The target is a bacterial DNA-binding transcriptional regulator of the MarR family. Its binding site is a largely helical surface that mixes hydrophobic and charged side chains, bordered by loops.

Target sequence: MTPGPARDDGRDPSGTASEEPLTKEDFEALARFRSAIRRYLRFSEETVRQHDVTPQQYQLLLALKGFPGREWATVRELAERLQLRHHSVVELVTRAQGQDLVARAPDPDDRRAVRVTLTARGDALLGRLAALHRDELRRMDAALTLPAWHESA

The starting design is a 68-residue minibinder with three helices: NAGMLTRRELLLNLAAAEILYDDLMAGKGYIDPFIYSLFMKFVRRIRRGTDDPAVHELLDEYEREVNQ

Predicted complex (target, then binder):
């Protein structure tokens, strides 16, 4: 007979009061996450600059291509989606149009609105830039994924 | 009780959201849509995972500052 005393872990309500500290592994995961986010942002800035666009112009093209349910968006809608002031989006569209990446057309349903679309050149450039970003994100995959705490529940 | 976060899970999700918030605020008026989308994913997860009003007030402040 082993006289070993029972461990009293089931009756410690203070230990179950959700006061668990973050572990060393948790801090390591957060550090990898922070580093990956910063590497991605640096990669993105360098990559778009190499293709003669600014980061904001790339985001404009991406917002247009990914706009829900249609192939165009108004300046107001783009401002909301990009979280930019209206005049900043007007300037972005003007510069992108000057590079033949987007086009403006009157909105047939609202004379006060202007529809913005991708040109063929803008769509091809976006496709190339998106592929480069996707490949970099895949390379960083584990670092951008925090441990599955409750997302899969 | 599905979807509720433990204390540890809440702290980790909040820490990740704060990292993303800091990078968004450092963007000098430029908001990277991937970073913003990821930030909002964490915000929505935290909101669903806790009833703590102090946490909801903190997230309200983050969203207000990012959407400025």
């Amino acid at each position: 007979m082993t006289p070993g005393p029972a461990r009293d872990d089931g009756r410690d309500p203070s230990g179950t009061a959700s006061e668990e500290p973050l572990t060393k592994e948790d801090f390591e995961a957060l550090a990898r996450f922070r580093s990956a986010i910063r590497r991605y942002l640096r990669f993105s800035e360098e990559t778009v600059r190499q293709h003669d666009v600014t980061p904001q112009q790339y985001q404009l093209l991406l917002a247009l291509k990914g706009f829900p349910g249609r192939e165009w968006a108004t300046v107001r809608e783009l401002a909301e989606r990009l979280q930019l002031r209206h005049h900043s989006v007007v300037e972005l569209v003007t510069r992108a149009q000057g590079q033949d990446l987007v086009a403006r057309a009157p909105d047939p349903d609202d004379r006060r609105a202007v529809r913005v679309t991708l040109t063929a050149r803008g769509d091809a450039l976006l496709g190339r830039l998106a592929a480069l970003h996707r490949d970099e994100l895949r390379r960083m995959d584990a670092a951008l994924t925090l441990p599955a705490w409750h997302e899969s529940a | 009780n599905a979807g509720m976060l433990t204390r540890r899970e809440l702290l980790l999700n909040l820490a990740a959201a704060e990292i993303l918030y800091d990078d968004l605020m450092a963007g000098k008026g430029y908001i990277d849509p991937f970073i913003y989308s990821l930030f909002m994913k964490f915000v929505r997860r935290i909101r669903r995972g806790t009833d703590d009003p102090a946490v909801h007030e903190l997230l309200d402040e983050y969203e207000r500052e990012v959407n400025q």

All structures and outcomes here come from computational prediction, not from measurement. Each design is compared with the reference, the best design up to that point, beginning with the starting one. Replacements are always in the binder.

What does R8D do in the binder's first helix?

Prediction: The modelled interface deteriorates sharply. R8 forms a salt bridge with target D26, whereas the variant cannot be placed reliably. Aspartate removes the positive partner and probably sets like charges against each other.

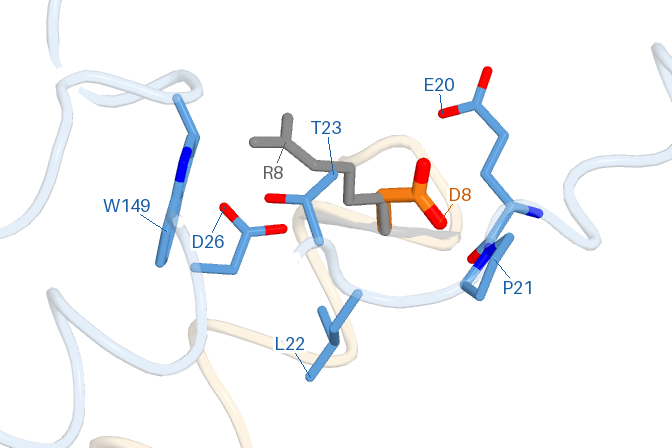
R8D, laid onto the earlier design's pose near target L22 and D26, with the old side chain gray, the new one orange and target residues blue. Only one of the repeated predictions is pictured each time, with dashes for its possible hydrogen bonds; the discussion ignores those that don't recur across predictions.

How do L12E and A15L fare together in the first helix?

Prediction: The pair is strongly disfavored by the calculation, and no dependable binding arrangement emerges. In the reference, L12 nestles among target L22, D26, L30 and W149, and A15 meets target L30. Burying an acid beside D26 could be costly, and leucine might crowd the alanine's space, but the two effects cannot be separated.

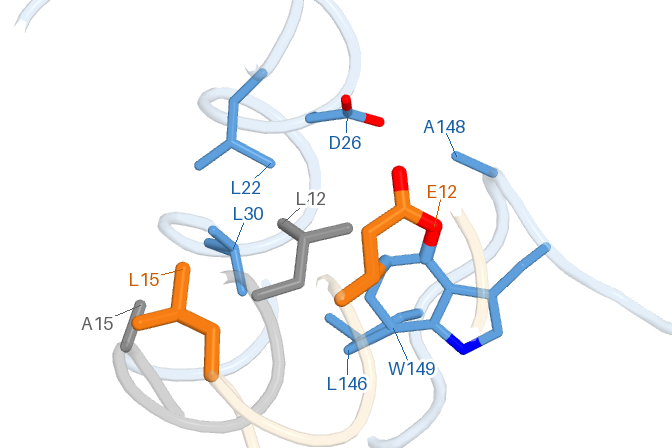
L12E and A15L near target L22, D26, L30 and W149.

What follows from R8K with L20A, both in the first helix?

Prediction: Binding is predicted to weaken. K8 keeps the salt bridge to target D26, adds one to target E20 and touches target L22. A20, however, loses the leucine's hold on target F33 and I37. The missing hydrophobic contact is a plausible cause, though neither replacement is tested alone.

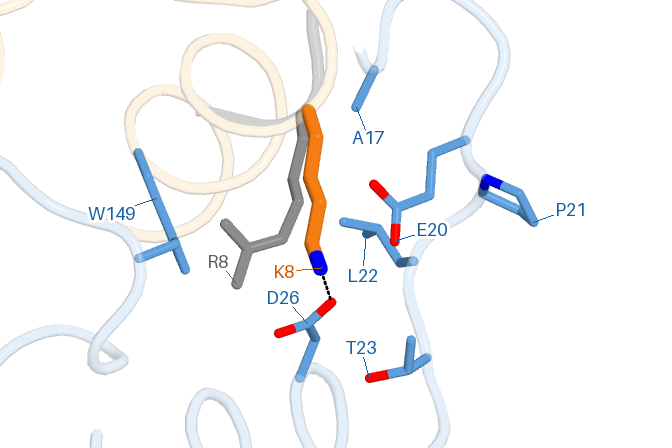
R8K near target E20, L22 and D26.

What about R8E on its own?

Prediction: Predicted binding is weaker, and the binder's placement is uncertain. Glutamate, like aspartate, cannot reproduce the arginine's salt bridge to target D26. The loss is smaller than with R8D, perhaps because a longer side chain can turn its charge away.

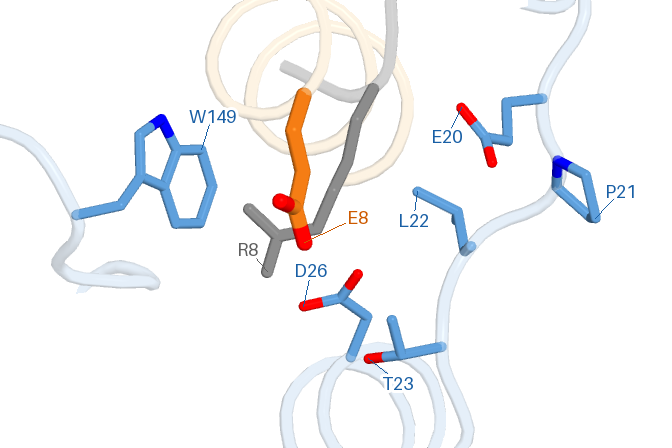
R8E near target E20, L22 and D26.

How does R8H combine with R45H in the second helix?

Prediction: The modelled interface deteriorates. H8 offers target D26 a hydrogen bond in place of a salt bridge. H45 rests against target W149, giving up the arginine's contact with target H150 and salt bridge to target E151. Histidine is shorter and mostly neutral, so weaker charge pairing at either position could be responsible.

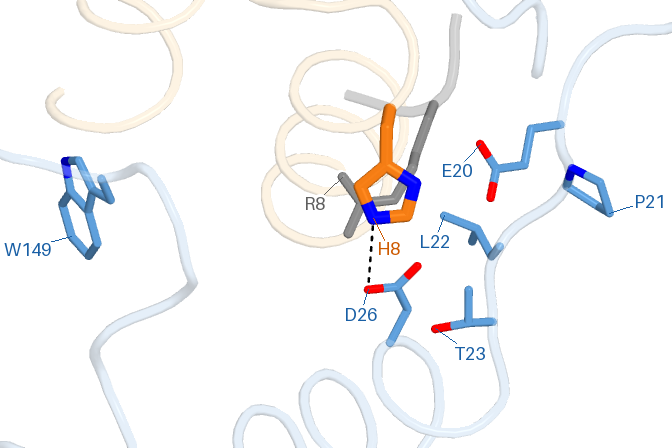
R8H near target L22, D26 and W149.

What is the effect of I31V, in the loop after the first helix?

Prediction: The calculation shows essentially no change. I31 leans on target Q83, while the smaller valine only grazes target L82 and Q83. Binder D23 also loses contact with target I37. The extra carbon of isoleucine seems to contribute little.

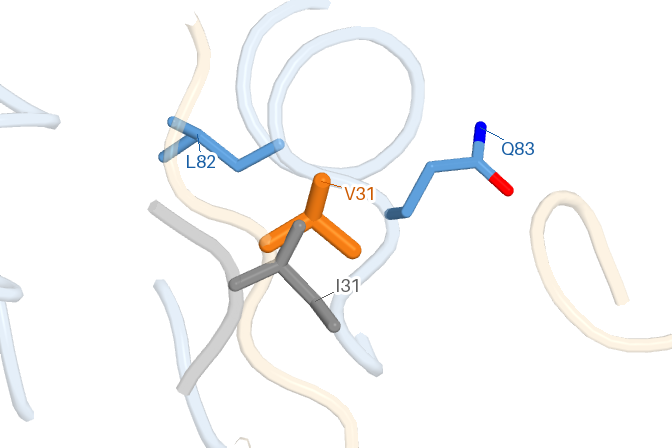
I31V beside target L82 and Q83.

What does Y30F do in the same loop?

Prediction: Predicted binding stays about the same. Phenylalanine keeps the ring against target P55, Q56 and Q59 but drops the hydrogen bond to Q59. The tyrosine's hydroxyl therefore appears dispensable in this reference.

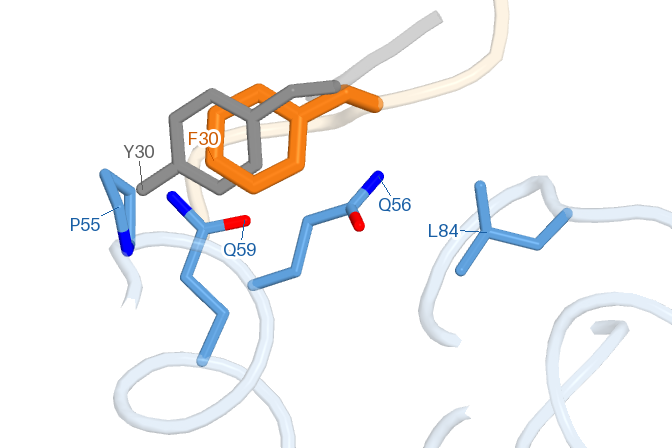
Y30F beside target P55, Q56 and Q59.

How does N67T fare in the third helix?

Prediction: The modelled interface is neither better nor worse. Both small polar side chains merely brush target Q83, so little appears to be at stake. The contact between binder D23 and target I37 again disappears without evident cost.

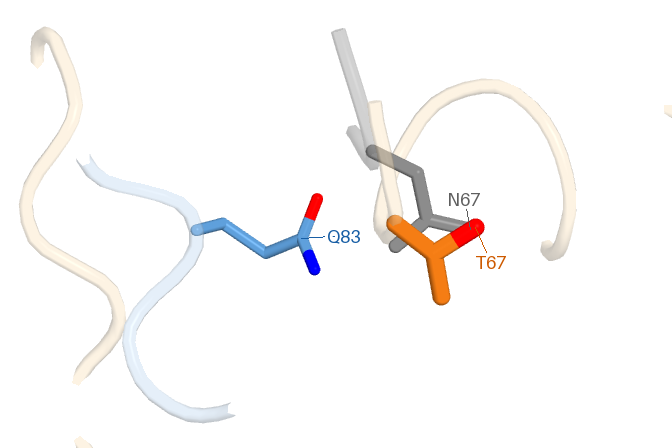
N67T beside target Q83.

What happens when Y30D in the loop accompanies R45V in the second helix?

Prediction: Predicted binding is much weaker, with no trustworthy model of the complex. Aspartate removes the ring that covers target P55, Q56 and Q59, and valine cannot form the salt bridge to target E151. Either loss, or both, could account for the result.

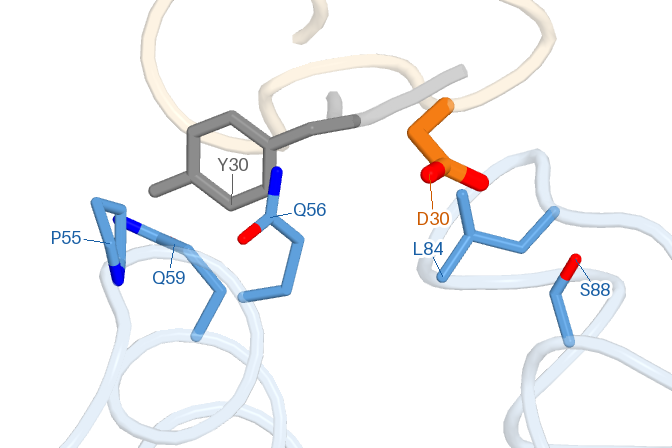
Y30D near target P55, Q56 and Q59.

What do L12P in the first helix and F42K in the second do together?

Prediction: The calculation disfavors them heavily and finds no convincing fit. In the reference, L12 contacts target L22, D26, L30 and W149, while F42 lies against target F33 and L146. Proline tends to break a helix, and lysine brings charge to a hydrophobic patch, so both are suspects.

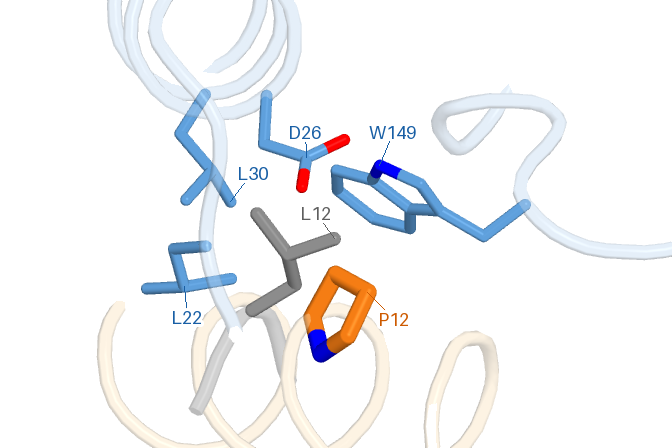
L12P near target L22, D26, L30 and W149.

How do L5F, near the N-terminus, and D23E, in the first helix, fare as a pair?

Prediction: The modelled interface improves. E23 keeps the aspartate's contacts with target I37 and L41 and its salt bridge to target R38, and adds a salt bridge to target R34. L5 only skims target H150, and F5 has no persistent partner. The contacts point toward glutamate's longer reach, though this design does not isolate it. Both replacements are carried into the new reference.

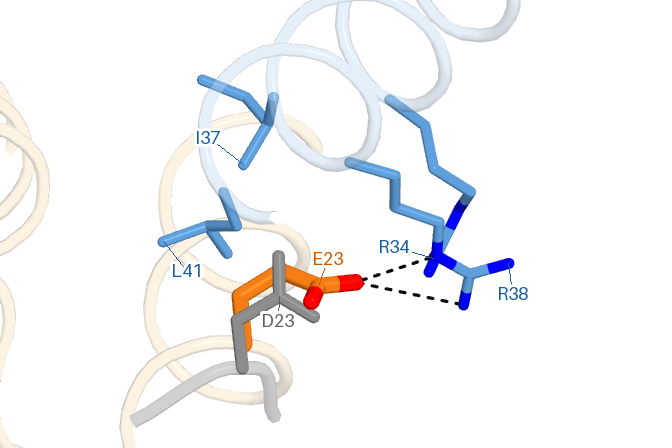
D23E among target R34, I37, R38 and L41.

What does P33F do at the start of the second helix?

Prediction: It is predicted to strengthen binding greatly. Proline simply touches target Q59, whereas binder F33 makes a backbone hydrogen bond to Q59 and reaches target L62. Phenylalanine supplies a large hydrophobic ring and the backbone NH that proline lacks, and either may help.

Nearby, binder Y30 gains a hydrogen bond to target E45, and binder D32 and I35 now meet target Y40, suggesting that the whole segment settles differently. The salt bridge from binder E23 to target R34 is lost. This design becomes the reference.

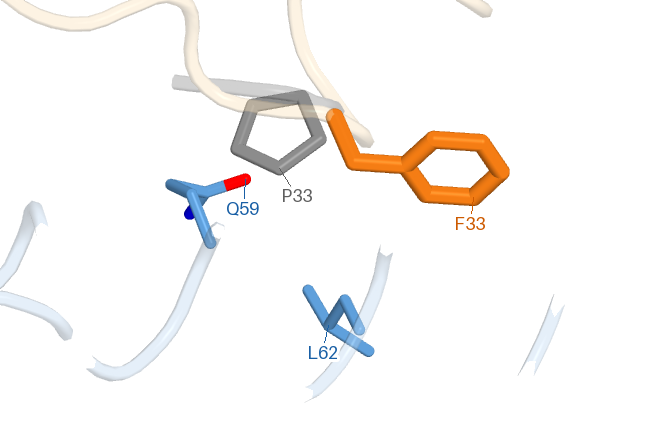
P33F beside target Q59 and L62.

What comes of Q68R at the binder's C-terminus?

Prediction: The calculation has no real preference. Arginine, like glutamine, makes only glancing contact with target Q83, and its charge finds no partner. Binder D32 loses contact with target Y40 at no apparent cost.

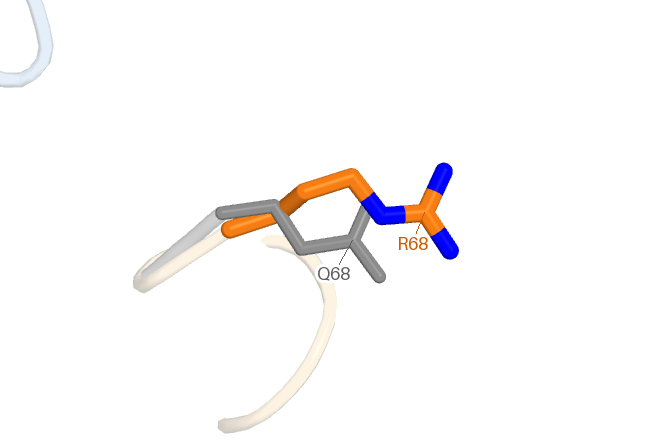
Q68R, with no target residue close enough to be drawn.

What is the effect of Y30I in the loop?

Prediction: This replacement is disfavored by the calculation. Isoleucine retains contact with target Q56 and Q59 and picks up target L84, but loses target P55 and the hydrogen bond to target E45. Binder D32 also leaves target Y40. Since phenylalanine is tolerated in the starting design, a flat ring probably suits this surface better than a branched chain, although the lost hydrogen bond may matter too.

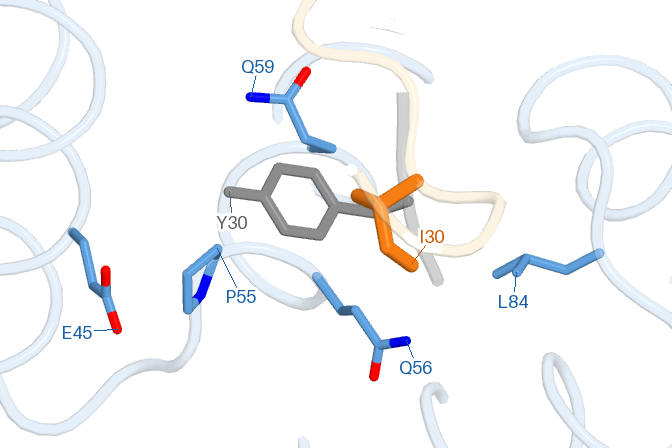
Y30I near target E45, P55, Q56, Q59 and L84.

How does M4S fare in the N-terminal loop?

Prediction: Predicted binding hardly moves. Neither methionine nor serine makes lasting contact with the target, which likely explains why a smaller, polar side chain is tolerated.

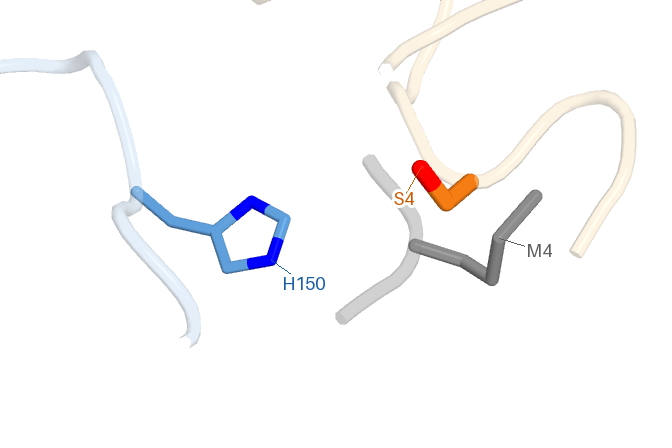
M4S with target H150 nearby.

What about M4K at the same position?

Prediction: The modelled interface is effectively unchanged. Lysine, like methionine, finds no regular partner on the target, so this position appears indifferent to positive charge as well.

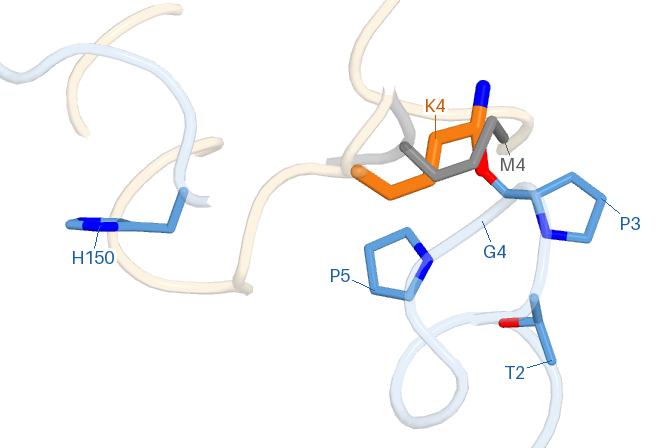
M4K near target T2, P3, G4, P5 and H150.

What do F5L and Q68M do at opposite ends of the binder?

Prediction: Together they leave predicted binding much as it is. Position 5 stays free of the target with either side chain, M68 loses the faint contact with target Q83, and binder D32 parts from target Y40. Restoring leucine without a visible penalty supports, but does not prove, the idea that D23E drives the earlier gain.

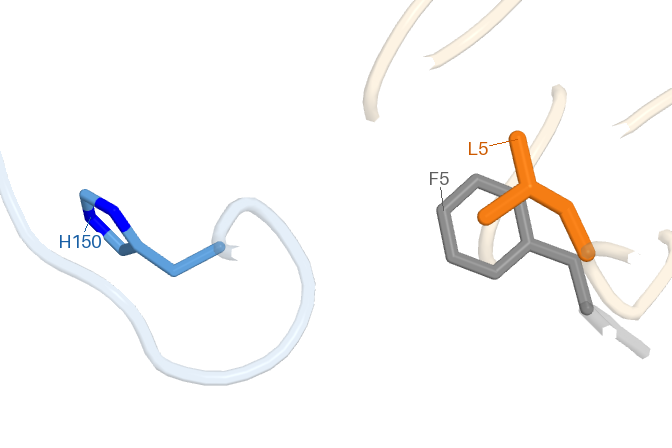
F5L with target H150 nearby.

How does L11M fare in the first helix?

Prediction: The calculation treats the two about equally. Leucine lies against target P21 and L22, while methionine keeps only L22. A hydrophobic side chain of similar size seems sufficient here.

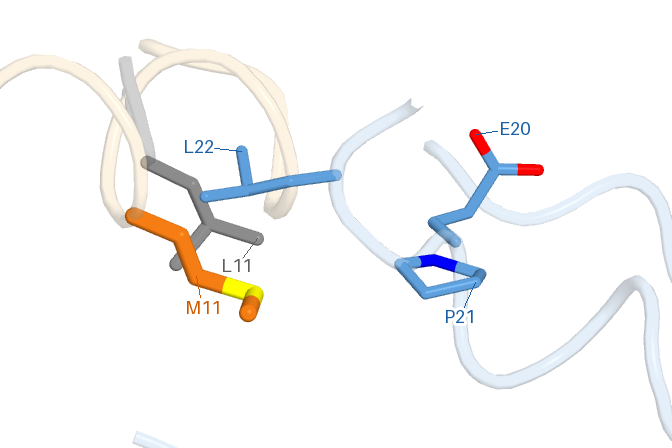
L11M beside target P21 and L22.

What follows from A16N in the first helix with Y30R in the loop?

Prediction: Binding is predicted to weaken. N16 keeps the alanine's contact with target F33 and adds target L146, but places a polar amide against hydrophobic groups. R30 retains target Q56 while losing target P55, Q59 and the hydrogen bond to target E45. Elsewhere, binder R7 gains a salt bridge to target E19, and binder D32 loses target Y40. Removing the ring fits the Y30I result, but asparagine may share the responsibility.

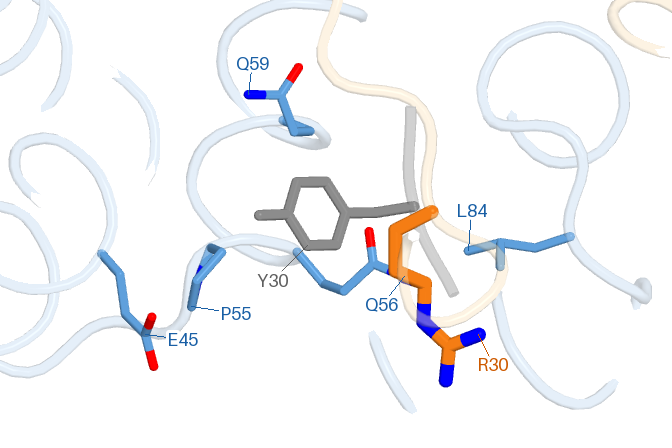
Y30R near target E45, P55, Q56 and Q59.

The best design overall carries L5F, D23E and P33F. Its interface is modelled with confidence, and its predicted binding is much stronger than that of the starting design.

Final sequence: NAGMFTRRELLLNLAAAEILYDELMAGKGYIDFFIYSLFMKFVRRIRRGTDDPAVHELLDEYEREVNQ

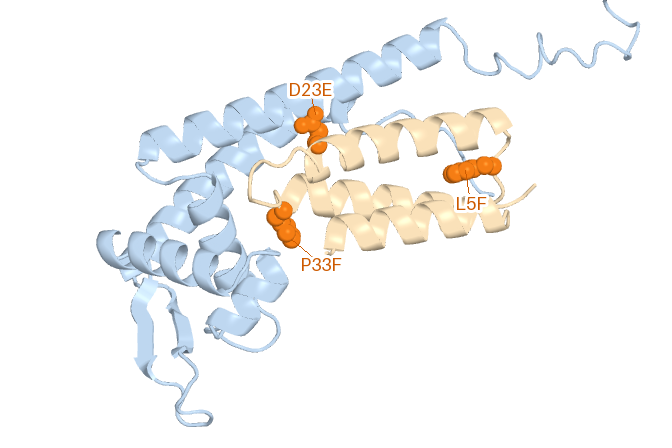
The final complex, with the target pale blue, the binder pale orange and the side chains that differ from the start as orange spheres.

For this target, the predictions favor a hydrophobic face with complementary charges along its edge. Binder L12, A15, A16, I19, L20, L38 and F42 cover the stretch from target L22 through L30 and F33 to I37, while binder F34 and I35 meet target Y40. The evidence for keeping this face nonpolar comes from the contacts and from paired replacements, so individual contributions remain uncertain.

The clearest predicted gain comes from phenylalanine in place of proline at binder position 33, beside target Q59 and L62. The calculation also favors an aromatic ring at position 30 against target P55, Q56 and Q59, arginine at position 8 facing target D26 and, more tentatively, glutamate at position 23 near target R38. Binder positions 4, 5, 11, 31, 67 and 68 tolerate the replacements tried. The predictions argue against an acid at position 8, losing the ring at position 30 and, less directly, putting charge or proline into the hydrophobic face or shrinking L20.